Fitting a nanobody to a bacterial acyl carrier protein

This site on a bacterial acyl carrier protein mixes two kinds of chemistry. Its helices expose greasy side chains that benefit from being covered, right beside acidic groups that are costly to take out of water without a polar partner. A binder has to accommodate both.

Target sequence: MGNNKSLFLENRIKIIIAGALCIEKDKVKNDALLDKDLGADYLDKAIIQMNLEDEFCIVIPDKDIADKNKVSEIVDYIKKRTHVTVSR

Starting nanobody sequence: QVQLQESGGGLVQAGGSLRLSCAASGTGFIIKYAGWYRQAPGKERELVAGILSGGRTIYADSVKGRFTISRDNAKNTVYLQMNSLKPEDTAVYYCAVITVSLRSGTKQYRYWGQGTQVTVSS

All structures and effects described here are computed predictions, untested in the laboratory. Residues are numbered sequentially along each chain, without an antibody numbering scheme.

At the start, the binder's framework residue Leu47 and CDR2 residue Ile58 cover target Tyr42 and Leu43, while its Leu52 rests on target Ala46, Ile47 and Met50. Binder Tyr33 lies against target Ile47 and hydrogen-bonds to target Asn51. Binder Tyr37 and the backbone of Ala60 hydrogen-bond to target Asp41 and Tyr42, respectively, and binder Arg110 forms a salt bridge with target Asp44. Each mutant is made from, and compared with, the best design so far, called the working design.

The G54K mutation in CDR2 leaves predicted affinity about the same. Neither glycine nor lysine holds a steady contact with the target. A salt bridge appears between binder Arg56 and target Glu53 without an evident benefit, and the mutation is not kept.

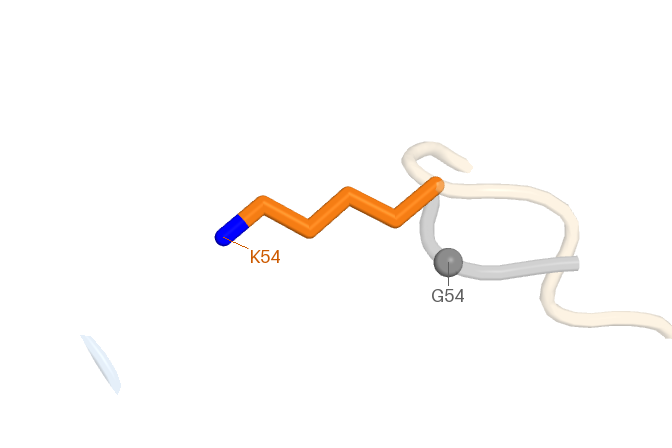
G54K, with the old side chain gray and the new one orange; target residues, blue in other close-ups, are too distant to be drawn. In every panel, a dashed line is a polar contact in that particular model; a bond that most other predictions lack is treated as absent in the text.

Introducing Y33S into CDR1 leaves computed affinity essentially unchanged. Serine still meets target Ile47 but loses the hydrogen bond to target Asn51, which binder Lys32 takes up. The aromatic ring seems dispensable, though the working design stays as it is.

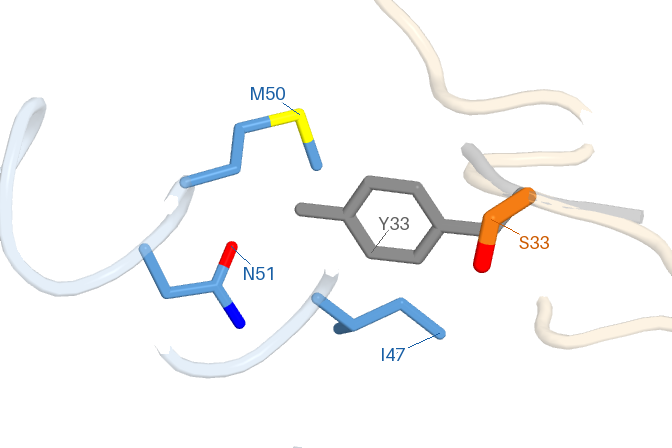
Y33S with target Ile47, Met50 and Asn51.

The binder is changed by G35Y in CDR1, and weaker binding is predicted. Gly35 only grazes target Leu43, and the mutant cannot be placed reliably on the target. There is probably too little room for a ring, so glycine stays.

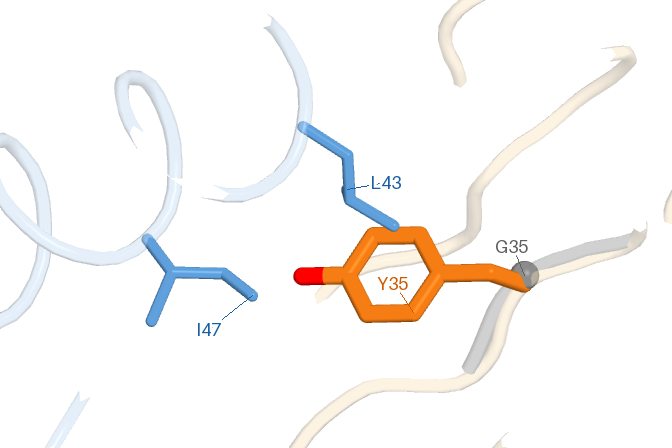
G35Y laid onto the earlier design's pose, with target Leu43 and Ile47.

The Y33R/I58T mutations severely compromise predicted affinity and are dropped. The original residues cover target Ile47, Tyr42 and Leu43, whereas the mutant has no dependable binding mode. Bringing a charge and a smaller polar group to this greasy patch may be costly, but neither mutation can be blamed alone.

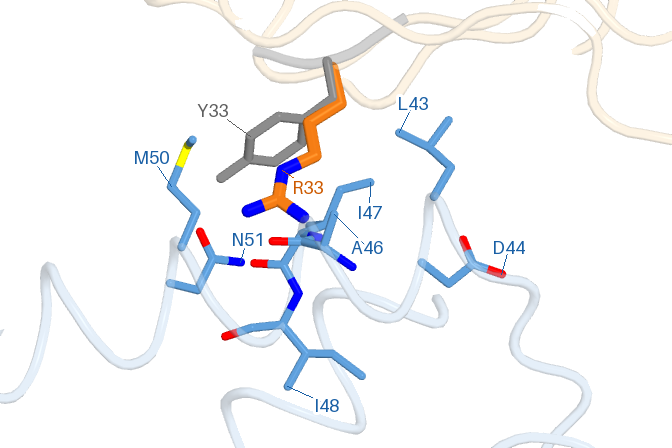
Y33R from the double mutant, laid onto the earlier design's pose, with target residues including Leu43, Ile47 and Asn51.

Introducing S53L into CDR2 decreases modelled affinity. Serine and leucine both merely brush target Met50, so the extra hydrocarbon finds no new packing. The contacts do not explain the loss, and Ser53 remains.

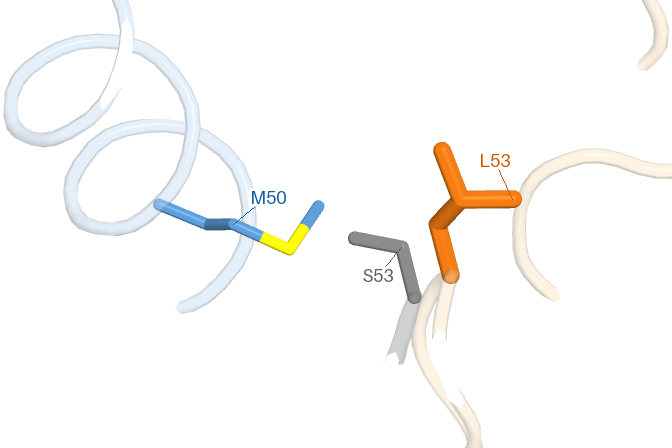
S53L with target Met50.

With Y33N, the prediction is enhanced binding. Asparagine keeps the packing against target Ile47 and gives up the hydrogen bond to target Asn51. Serine does the same without a gain, so neither these contacts nor smaller size alone explains the advantage. This mutant becomes the working design.

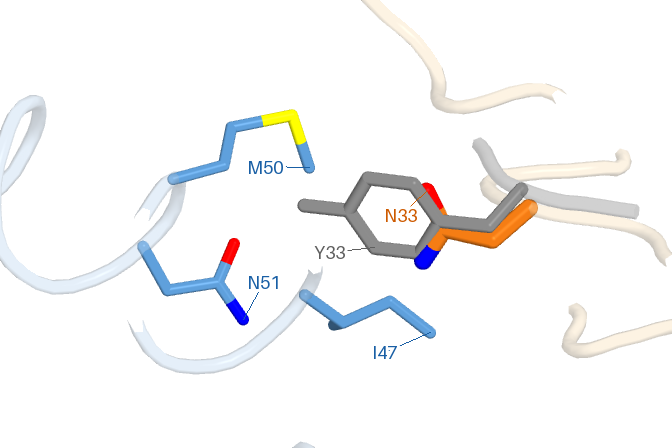
Y33N with target Ile47, Met50 and Asn51.

The N33Q/I98A mutations compromise computed affinity. Glutamine still lies against target Ile47, but alanine in CDR3 loses the light contacts of Ile98 with target Ala20, Cys22 and Ile47. The backbone hydrogen bond from binder Ala60 to target Tyr42 reappears without rescuing the mutant. Either mutation could be responsible, and neither is kept.

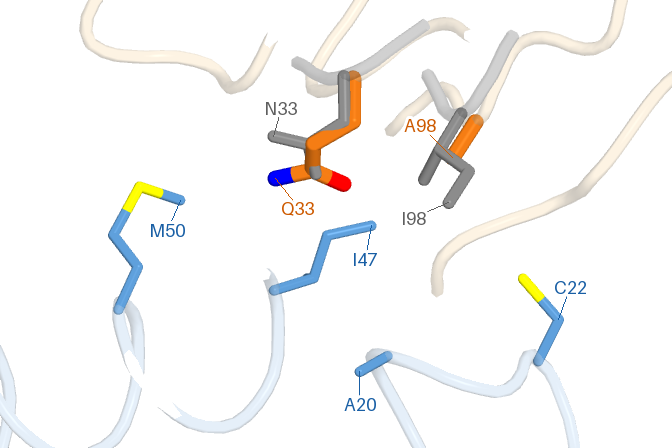
N33Q/I98A with target Ala20, Cys22, Ile47 and Met50.

Introducing G35N sharply decreases predicted affinity. Where glycine sits just within reach of target Leu43, asparagine yields no trustworthy model of the complex. Both an aromatic ring and a modest amide fare poorly here, which suggests a need for the space or backbone freedom of glycine. Gly35 is retained.

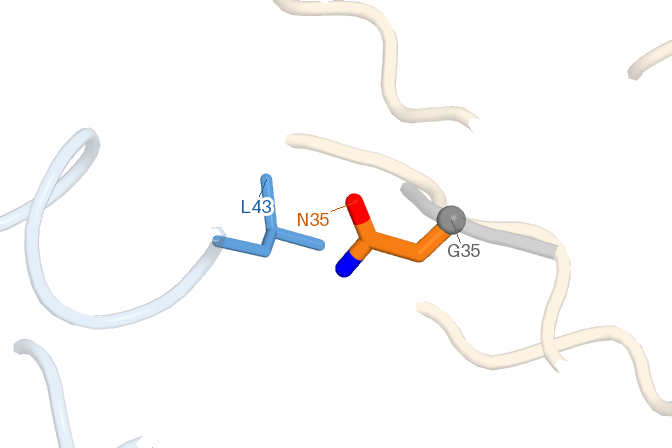
G35N laid onto the earlier design's pose, with target Leu43.

The binder is changed by I98T, with no net effect expected on binding. Threonine keeps a faint contact with target Cys22 and lets go of target Ala20 and Ile47, so those peripheral contacts seem to be worth little. The working design keeps Ile98.

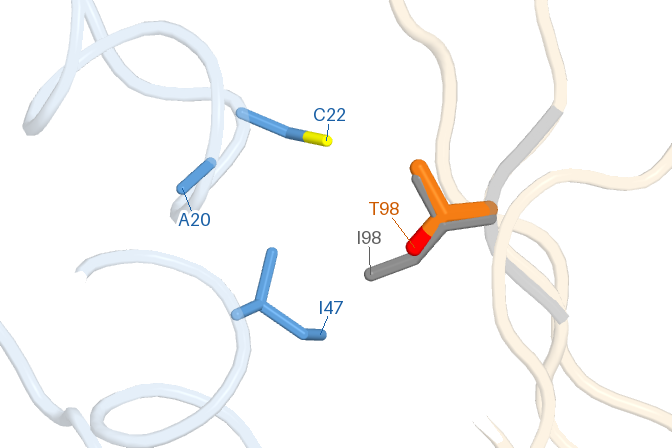
I98T with target Ala20, Cys22 and Ile47.

The G50Y mutation in CDR2 greatly reduces modelled affinity and is set aside. Like Gly35, binder Gly50 lightly touches target Leu43, and tyrosine again leaves the binder's placement uncertain. The two glycines may form a hollow for that leucine, which a ring would fill.

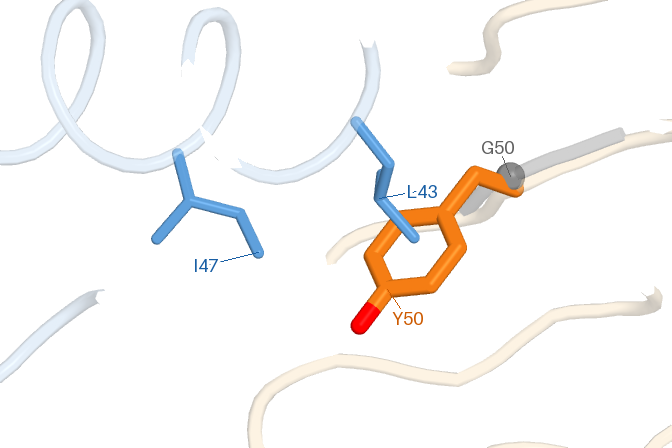
G50Y laid onto the earlier design's pose, with target Leu43 and Ile47.

Introducing N33T lowers predicted affinity. Threonine keeps the contact with target Ile47 and adds packing against target Leu43, so more contact is not necessarily better. Its branch close to the backbone may fit less comfortably, though the contacts do not establish this. Asn33 stays.

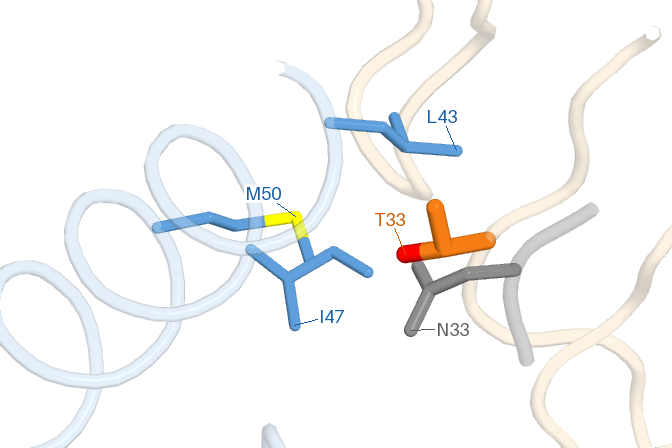
N33T with target Leu43, Ile47 and Met50.

After N33V/G35V, computed binding is badly impaired. The working design meets target Ile47 and Leu43 through these positions, but the mutant has no credible bound arrangement and is discarded. Crowding at position 35 would fit the earlier results, although valine at 33, branched like threonine, may contribute.

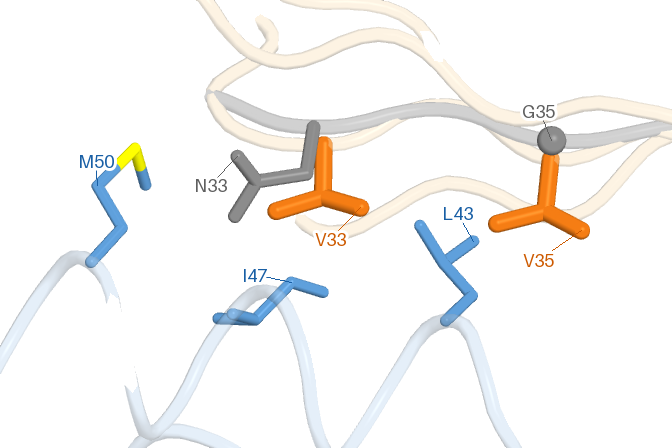
N33V/G35V laid onto the earlier design's pose, with target Leu43, Ile47 and Met50.

The G54K mutation, now made alongside Asn33, boosts predicted affinity. Glycine only skims target Met50, while lysine packs against it and forms a salt bridge with target Asp54. Lysine suits such a boundary, offering a hydrocarbon stem to methionine and a positive tip to aspartate. The same mutation is neutral alongside Tyr33, so Asn33 may let the binder settle where lysine can reach both. Lys54 joins the working design.

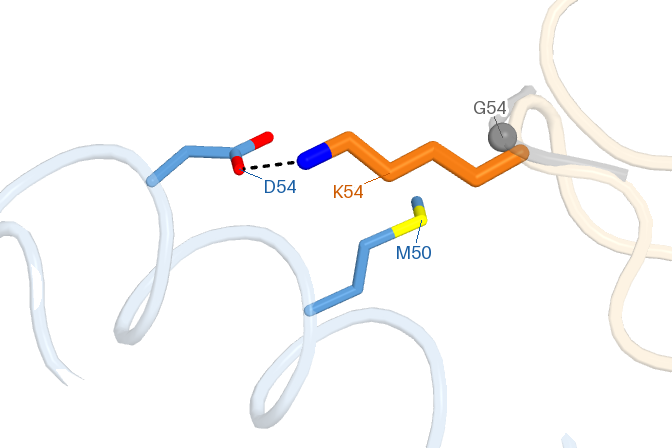
G54K with target Met50 and Asp54.

Introducing Q108P/R110K into CDR3 increases modelled affinity. Gln108 makes glancing contacts with target Gly19, Ala20, Cys22 and Asn51, whereas proline sits firmly against Gly19 and Cys22. Lys110 loses arginine's salt bridge to target Asp44 and only brushes that residue and target Cys22. Proline's compact ring may improve the fit and stiffen the loop, but the two effects cannot be separated. Both mutations are carried forward.

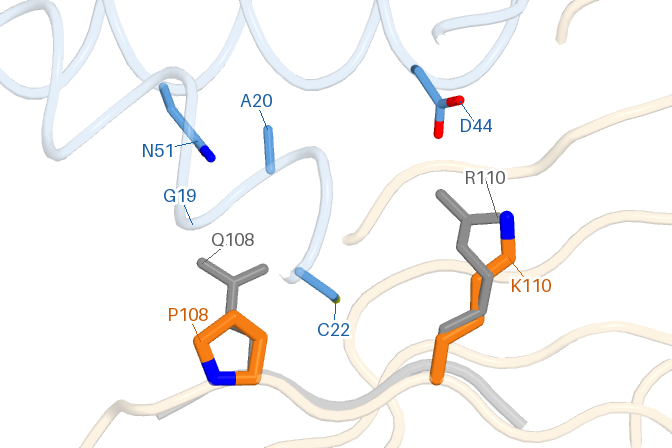
Q108P/R110K with target Gly19, Ala20, Cys22, Asp44 and Asn51.

The binder is changed by L52Y/K107Q, and a large loss of binding is predicted. Leu52 nestles against target Ala46, Ile47 and Met50, while Lys107 in CDR3 scarcely reaches target Glu24. The mutant's contacts cannot be assigned with confidence. A bulky ring at 52 is a plausible cause, but losing a positive charge near an acid could also matter. Neither mutation is kept.

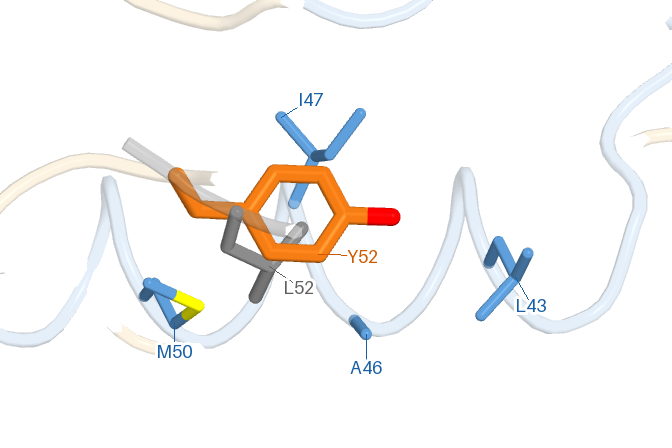
L52Y with target Leu43, Ala46, Ile47 and Met50.

The G50A mutation compromises computed affinity. Alanine presses on target Leu43, which glycine only grazes, but its neighbors lose their grip: binder Leu52 leaves target Ile47, binder Ile58 leaves target Leu43, and binder Arg56 loses a hydrogen bond to target Gln49. Even a methyl group appears to wedge the surfaces apart, so Gly50 remains.

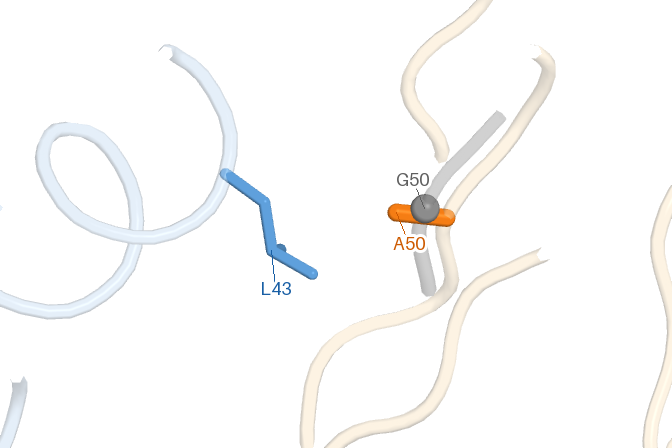
G50A with target Leu43.

The best design overall carries Y33N/G54K/Q108P/R110K. It is predicted to bind far better than the starting nanobody, and its interface is modelled with confidence.

Final sequence: QVQLQESGGGLVQAGGSLRLSCAASGTGFIIKNAGWYRQAPGKERELVAGILSKGRTIYADSVKGRFTISRDNAKNTVYLQMNSLKPEDTAVYYCAVITVSLRSGTKPYKYWGQGTQVTVSS

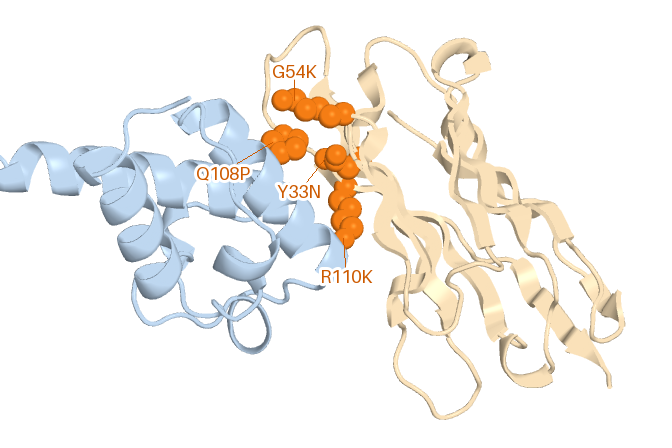
The whole final complex, with the target pale blue, the binder pale orange and the side chains that differ from the start as orange spheres.

For this target, the predictions favor a close-fitting hydrophobic center with polar partners around it. Aliphatic side chains supply the center: binder Leu47 and Ile58 cover target Tyr42 and Leu43, and binder Leu52 covers target Ala46, Ile47 and Met50. Asparagine is the preferred residue among those tried at binder position 33, against target Ile47. Around the rim, binder Tyr37 hydrogen-bonds to target Asp41, and long positive side chains meet other acids. Binder Lys54, in the presence of Asn33, crosses target Met50 to reach target Asp54, while binder Arg56 engages target Asp62 and Gln49. In CDR3, Pro108 rests on target Gly19 and Cys22 and is favored as a pair with Lys110.

The predictions argue against adding side chains at binder Gly35 and Gly50, where target Leu43 seems to need room, and against leucine at 53 or threonine in place of Asn33. Replacing Leu52 or Ile58 also looks risky, although that evidence comes only from double mutants.